# Substitutions in a nanobody against RimM

The target, 16S rRNA processing protein RimM from a Bacillota bacterium (possibly one domain of it): MVNELTLLIPIAMKSVVTANLRQELTDEIQEGISQMDLEIQQIEFQGRRALSALEREDLKSAMAFRGRIEEEKKKRTDMKSELLAKIEEINALPEGTEIQRGTVQAQVVVAPGTDLAALSRSELLIKDGIILEIRSETK

The starting nanobody: EVQLQASGGGLVQAGGSLRLSCAASRSSAYPLRMGWYRQAPGKQRELVASIKLNLKTNYPDSVKGRFAISRDNAENTVYLQMNSLKPEDTAVYYCNTEDEYFGDFWGQGTQVTVSS

Structure prediction before any mutation:
């Protein structure tokens, strides 16, 4: 007779905003900004070469191609603007703010009467890589 | 909320190849990290590949050298090229985005079945 079942459920992980976490997040965003700058440079270099060849052979096609170059550059400059805004957002968070960082799977035993929703609302609170608190709405 | 659409799964013979793709909606800022996970029946979900905006990648040893992840930052799309497939690669493959500030978002899975 089976009156119990073991389930895997996702448990929220939250991190406390610290100076270290802020630095880690902004460093990763800066690397993304650097990648966008690199892609813009590549578009400009390759686009200029191809455009020069087209201008000598077909001016109408060259004008259309110039438009595509500007569109591809705009995608990257727009992304940079969003990443810069994200840095500002992170830097504005008060230390001690809790932010969602993902989930982990937890093994739980369930039986008739188990409040499954309460189990799924459990959380891990992490500060600088250390579990600071395990929050549970069950006993 | 980011919505993710994964495609490209299917049935393939051992030694074959598949290419998965996953596009994220443009309702938010570009994801800092995108990745692929897989879950076989009775097993825990495991990382298969991840890629950052700066194009740095990470793979577990079980797929290193056989799988390649790439992303198109402008289209907010991630790809997984799977080569030299083995029956033990059979699983549901999930793409995800990770916003280190706002958490994870997951797509619906796509089934990959590798026959011996």
């Amino acid at each position: 007779m089976v009156n119990e079942l073991t389930l895997l459920i996702p448990i929220a992980m939250k991190s406390v905003v610290t100076a270290n976490l802020r630095q880690e997040l902004t460093d990763e965003i800066q690397e993304g900004i650097s990648q966008m700058d690199l892609e813009i440079q590549q578009i400009e270099f390759q686009g200029r070469r191809a455009l020069s060849a087209l201008e000598r052979e077909d001016l109408k096609s060259a004008m259309a191609f110039r438009g595509r170059i500007e569109e591809e550059k705009k995608k990257r400059t727009d992304m940079k603007s969003e990443l810069l805004a994200k840095i500002e957002e992170i830097n504005a968070l008060p230390e001690g703010t809790e932010i969602q960082r993902g989930t982990v799977q937890a093994q739980v035993v369930v039986a008739p009467g188990t409040d499954l929703a309460a189990l799924s609302r459990s959380e891990l609170l992490i500060k600088d890589g250390i579990i600071l608190e395990i929050r549970s709405e069950t006993k | 909320e980011v919505q993710l659409q994964a495609s490209g799964g299917g049935l393939v013979q051992a030694g074959g190849s598949l290419r998965l793709s996953c596009a994220a909606s443009r309702s938010s800022a570009y994801p800092l990290r995108m990745g692929w996970y897989r879950q076989a029946p009775g097993k825990q979900r495991e990382l298969v590949a991840s890629i950052k905006l700066n194009l740095k990648t990470n793979y577990p040893d079980s797929v290193k050298g056989r799988f390649a992840i790439s992303r198109d930052n402008a289209e907010n799309t991630v790809y997984l090229q799977m080569n030299s497939l083995k029956p033990e690669d059979t699983a549901v493959y999930y793409c995800n985005t990770e916003d280190e500030y706002f958490g994870d978002f997951w797509g619906q899975g796509t089934q990959v079945t590798v026959s011996s």

The site is largely helical. Target residues L25 to E39 and K75 to I90 mix hydrophobic and charged side chains, beside a strand carrying I99, Q100 and R101. Numbering is sequential along each chain, not by an antibody scheme.

All structures and binding effects here are computed, not measured. Each round changes the incumbent, the best binder so far, and is compared with it.

## Round 1: Y30F

Binder Y30, in CDR1, rests against target M79. What follows from removing its hydroxyl?

Prediction: The variant ranks lower and is not kept. Its placement on the target is uncertain, so the cause is unclear.

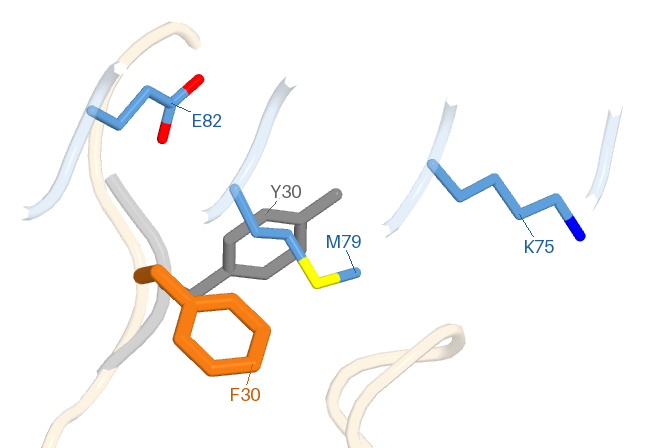
Y30F near target K75, M79 and E82, with the old side chain gray, the new one orange and target residues blue. Only one of the repeated predictions is pictured each time, with dashes for its possible hydrogen bonds; the discussion ignores those that don't recur across predictions.

## Round 2: D99E

In CDR3, binder D99 forms a salt bridge with target K86. How does a longer acid fare?

Prediction: The substitution is tolerated, ranking about level, and D99 stays. No reliable model shows whether the bridge survives.

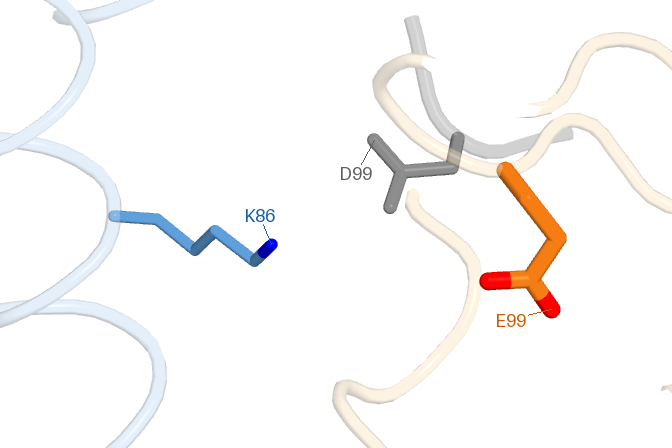
D99E beside target K86.

## Round 3: Y30S

What happens when small, polar serine replaces the binder's Y30 ring against target M79?

Prediction: This design is inferior by the score, and the incumbent stands. Lost packing is a possible cause, but the pose is uncertain, and phenylalanine ranks lower even with a ring.

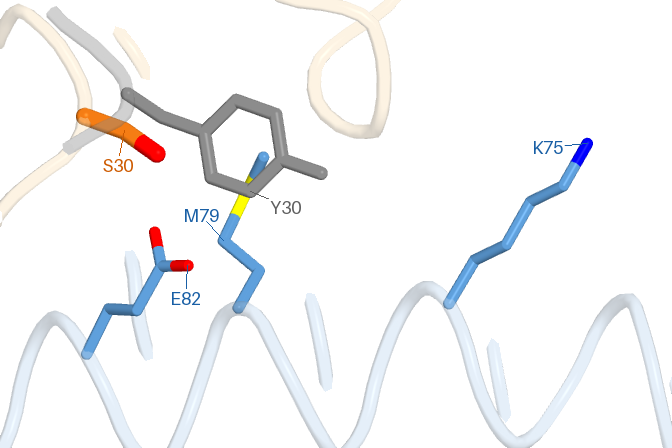
Y30S near target K75, M79 and E82.

## Round 4: N54S/D99P

Binder N54, in CDR2, touches and hydrogen-bonds to target E31, while binder D99 pairs with target K86. What do serine and proline do here?

Prediction: The rank is essentially unchanged, and neither is adopted. S54 still touches target E31 without the hydrogen bond, and P99 only grazes target Q100. Both polar links may be dispensable, or new packing, such as binder Y101 on target I90, may compensate.

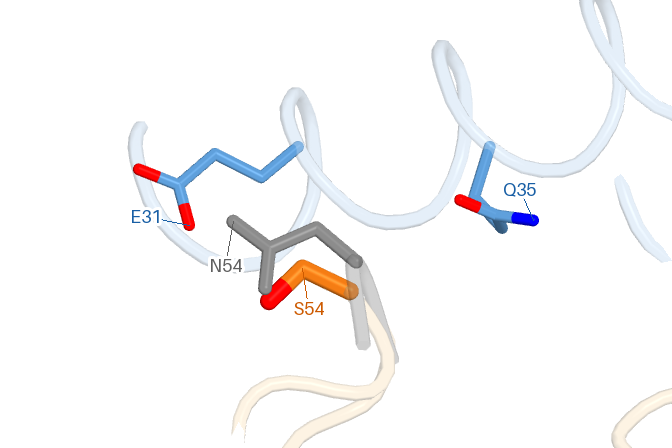
N54S with target E31 and Q35.

## Round 5: S28I/N54D

Binder S28, in CDR1, has no lasting target contact, and binder N54 bonds to target E31. How does a branched hydrocarbon at 28 with an acid at 54 compare?

Prediction: The pair is damaging and is dropped. Aspartate may repel target E31, but with two changes and no dependable pose, that remains a guess.

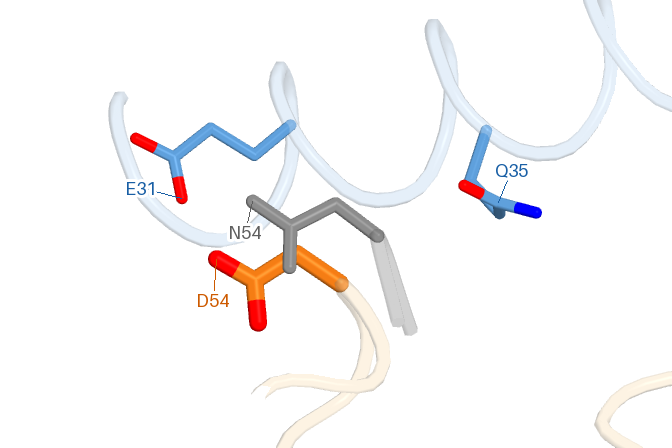
N54D with target E31 and Q35.

## Round 6: K52R/L55N

In CDR2, binder K52 lies against target E28 and forms a salt bridge with E31; binder L55 leans on target Q35. What comes of a bulkier base and a polar amide?

Prediction: The variant ranks lower and is set aside, its geometry unresolved. Arginine keeps the charge but may fit differently, while asparagine offers less nonpolar surface. Either could be responsible.

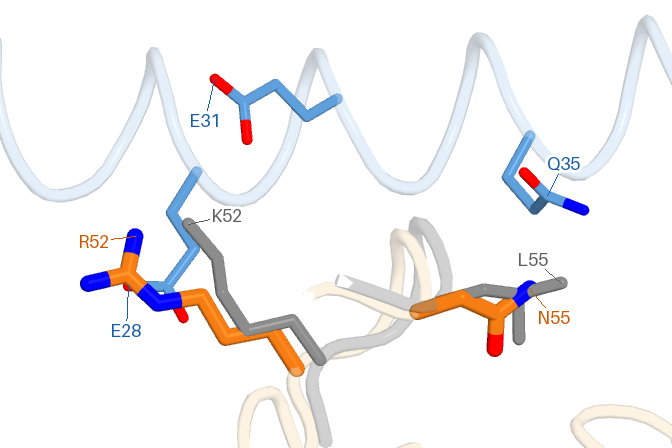
K52R/L55N with target E28, E31 and Q35.

## Round 7: N54S

Binder N54 hydrogen-bonds to target E31. What does serine do on its own?

Prediction: The change is tolerated without a gain, so N54 remains. S54 keeps contact with target E31 but loses the bond. Binder K56 now forms a salt bridge with that glutamate, perhaps making up the difference.

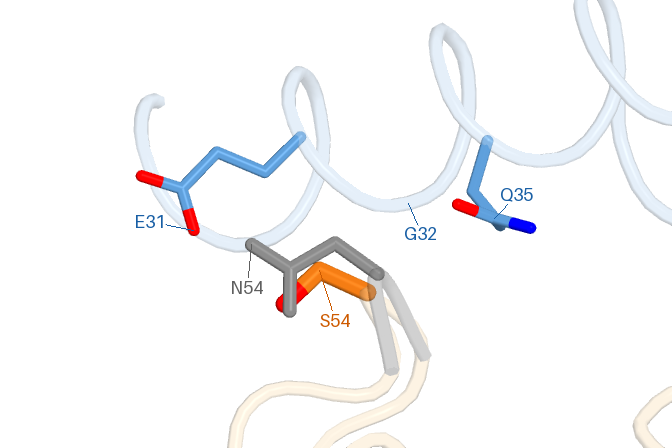
N54S with target E31, G32 and Q35.

## Round 8: L32F/E100D

Binder L32, in CDR1, nestles against target E28 and I29. Binder E100, in CDR3, touches target L25, sits near like-charged E28, and holds R101 by a salt bridge and a backbone hydrogen bond. How do a larger hydrophobe and a shorter acid perform?

Prediction: They are inferior by the score and are discarded. The ring may crowd the helix, or aspartate may fall short of its partners; no trustworthy pose distinguishes these ideas.

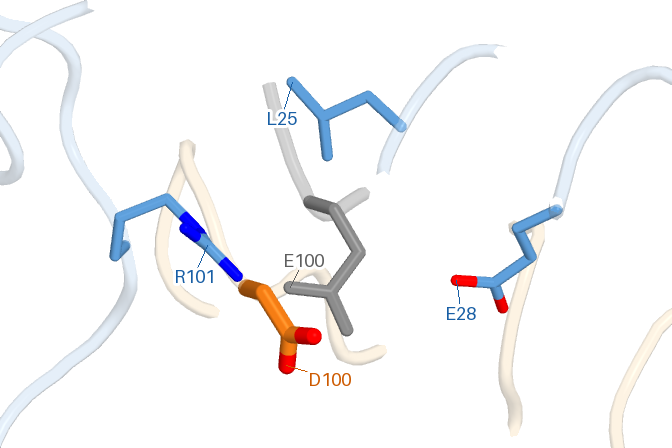
E100D overlaid on the incumbent's pose, with target L25, E28 and R101.

## Round 9: F102R

Binder F102, in CDR3, just brushes target E89 and Q100. What is the effect of trading its ring for a positive charge?

Prediction: The variant ranks far higher and becomes the incumbent. R102 itself only skims target Q100, so its direct contacts do not explain the gain. Elsewhere, binder E100 gains packing and a salt bridge with target K86, and framework Q44 reaches target L8. Arginine may help the loop settle differently, and plausibly suits the neighborhood of acidic target E89.

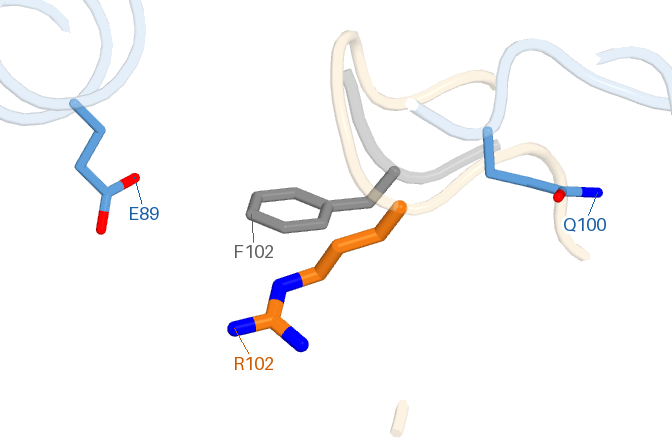
F102R with target E89 and Q100.

## Round 10: E100Q

Binder E100 now touches target L25, K86 and I90, with a salt bridge to K86. What does a neutral amide of similar size do?

Prediction: The score hardly moves, and E100 stays. Binder Q100 keeps the contact with target L25 and hydrogen-bonds to target E28 and R101. These bonds may offset the lost bridge.

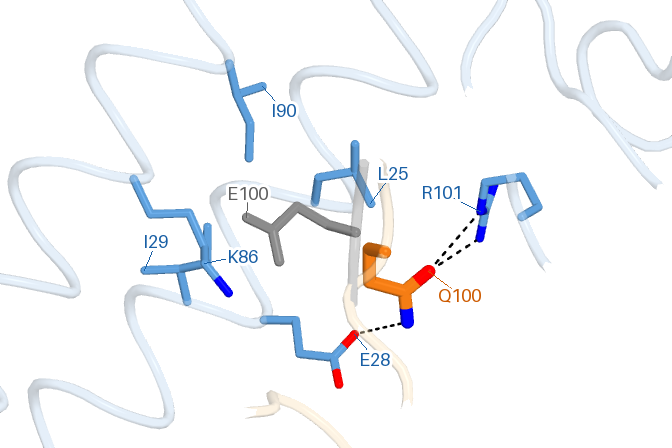
E100Q with target L25, E28, I29, K86, I90 and R101.

## Round 11: L55I/E100R

Binder L55 contacts target Q35, and binder E100 pairs with target K86. How does a reshaped hydrophobe with a charge reversal fare?

Prediction: The combination ranks far lower and is rejected, with no well-defined pose. Arginine might be repelled by target K86 and R101, though isoleucine could also contribute.

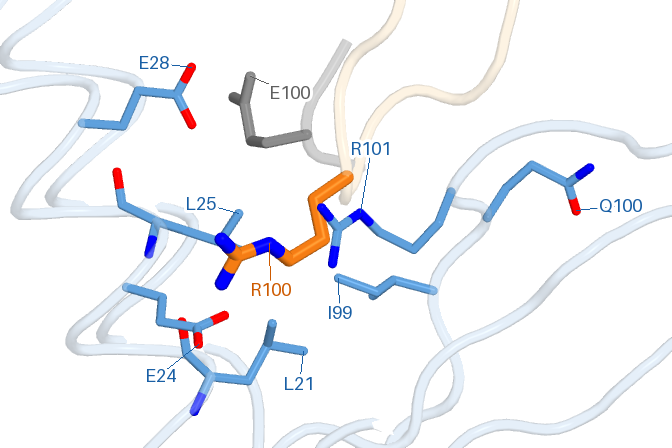
E100R overlaid on the incumbent's pose, with target L21, E24, L25, E28, I99, Q100 and R101.

## Round 12: E98N/E100Q

Binder E98, in CDR3, makes only glancing contact with target R101, while binder E100 bridges to target K86. What happens when both acids become amides?

Prediction: The pair is advantageous and joins R102 in the incumbent. Binder N98 hydrogen-bonds to the backbone of target R101; binder Q100 touches target L25 and makes a backbone hydrogen bond with R101. Since E100Q alone is neutral, the gain points to N98, by itself or together with Q100. An amide can donate a hydrogen bond, which a carboxylate cannot.

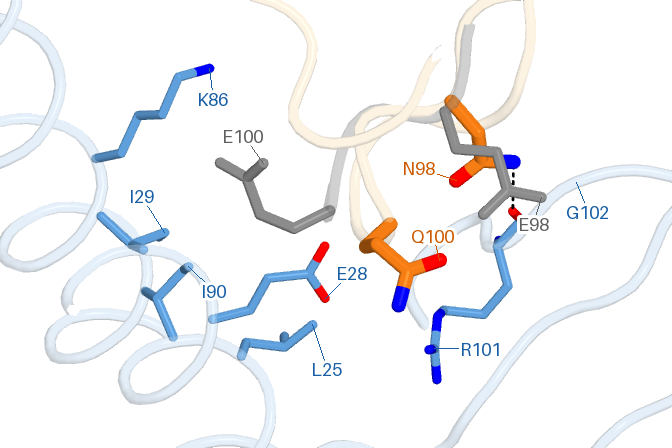
E98N/E100Q with target L25, E28, I29, K86, I90, R101 and G102.

## Round 13: Y30D/D99Y

Binder Y30 now lies on target M79 and E82 and makes a backbone hydrogen bond with K86, the salt-bridge partner of binder D99. What if the ring and the acid trade places?

Prediction: The swap is far inferior by the score and is not retained. The pose is unreliable, but D30 could repel target E82, and Y99 cannot form a salt bridge. Their shares cannot be separated.

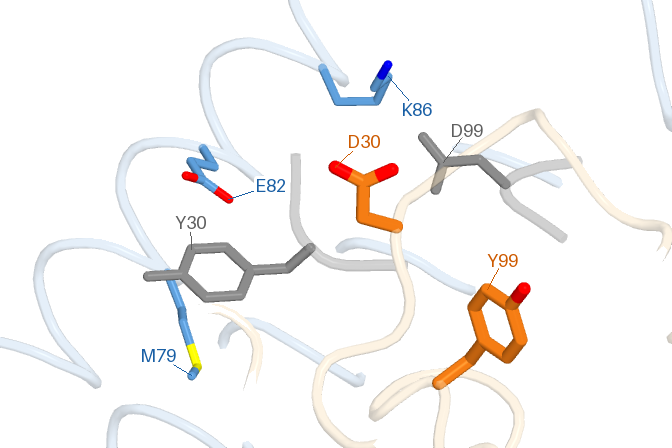
Y30D/D99Y with target M79, E82 and K86.

## Round 14: Y30W/D99F

Binder Y30 covers target M79 and E82, and binder D99 pairs with target K86. How do tryptophan and phenylalanine compare?

Prediction: The design ranks lower, leaving the incumbent in place. W30 keeps the packing and hydrogen-bonds to target E82, but F99 finds no steady partner. Binder Q100 and R102 lose backbone bonds with the target strand. As proline at 99 is tolerated in round 4, a disturbed CDR3 seems a likelier cause than the missing bridge alone.

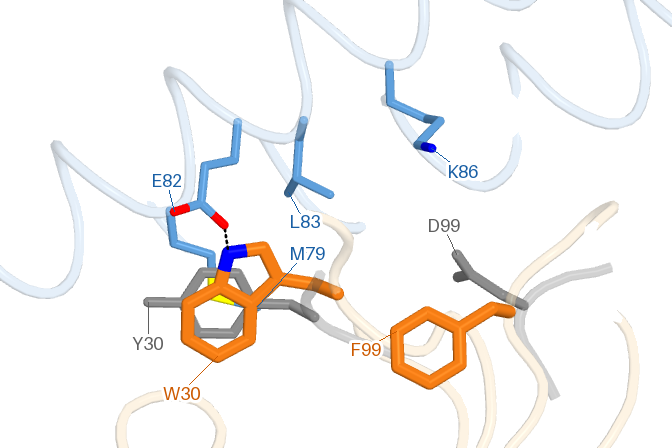
Y30W/D99F with target M79, E82, L83 and K86.

## Round 15: Y30M/Y101M

Binder Y30 sits on target M79 and E82. Binder Y101, in CDR3, touches target E89 and I90 and hydrogen-bonds to E89. What do two methionines bring?

Prediction: The variant is superior by the score and takes over as the incumbent. M30 lies against target E82 and L83, and M101 against target E89, I90 and L93. Binder Q100 adds contact with target I29 and hydrogen bonds to E28 and the L25 backbone. Flexible nonpolar chains may fit these surfaces better than rings, though neither substitution is tested alone.

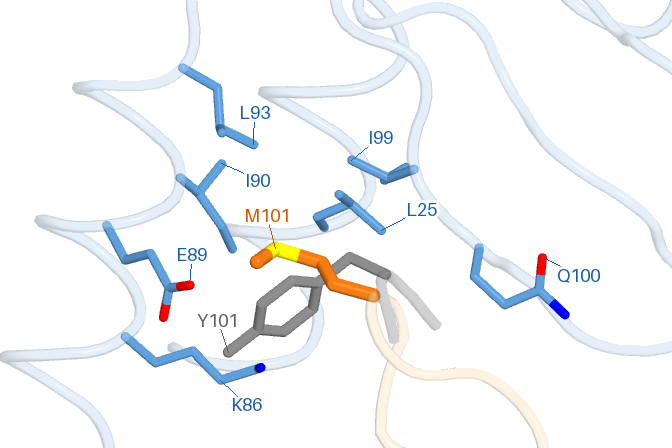
Y101M with target L25, K86, E89, I90, L93, I99 and Q100.

## Round 16: L32G

Binder L32 now rests on target K86. What follows from removing its side chain?

Prediction: The substitution is damaging, so leucine stays. G32 has no persistent contact. Binder A29 gains contact with target E82, but binder M30 leaves target L83 and binder R33 loses its salt bridge with target E28. Leucine probably braces its neighbors, whereas glycine loosens the loop.

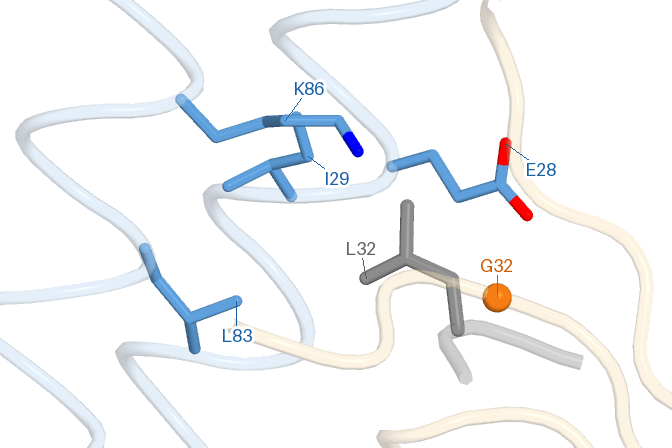
L32G with target E28, I29, L83 and K86.

## The resulting design

The overall best, Y30M/E98N/E100Q/Y101M/F102R, ranks far higher than the start and has a confidently modelled interface: EVQLQASGGGLVQAGGSLRLSCAASRSSAMPLRMGWYRQAPGKQRELVASIKLNLKTNYPDSVKGRFAISRDNAENTVYLQMNSLKPEDTAVYYCNTNDQMRGDFWGQGTQVTVSS

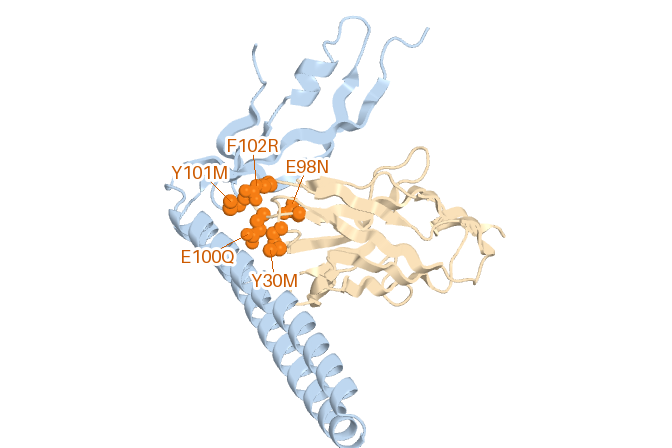
The final complex, target pale blue and binder pale orange, with side chains that differ from the start as orange spheres.

## What this target wants from a binder

In CDR3, the predictions favor arginine at binder position 102, which in the final model pairs with target E89 and bonds through its backbone to target Q100. They also favor amides at binder 98 and 100, bonding with target R101. Methionines at binder 30 and 101, favored as a pair, cover target L83, I90 and L93.

The modelled interface also rests on bases facing target acids: binder R26 with E82, R33 with E28, and K52 with E31. Binder L32, L53 and L55 supply nonpolar packing, while framework N73 and E75 engage target E39 and K75. Small polar residues suit binder 54, and the salt bridge from binder 99 appears negotiable.

The predictions disfavor glycine at binder 32 and serine or phenylalanine at 30. With less certainty, because they appear only in pairs, they also argue against acids at 30 or 54, aromatic rings at 32 or 99, arginine or aspartate at 100, and changing K52 or L55.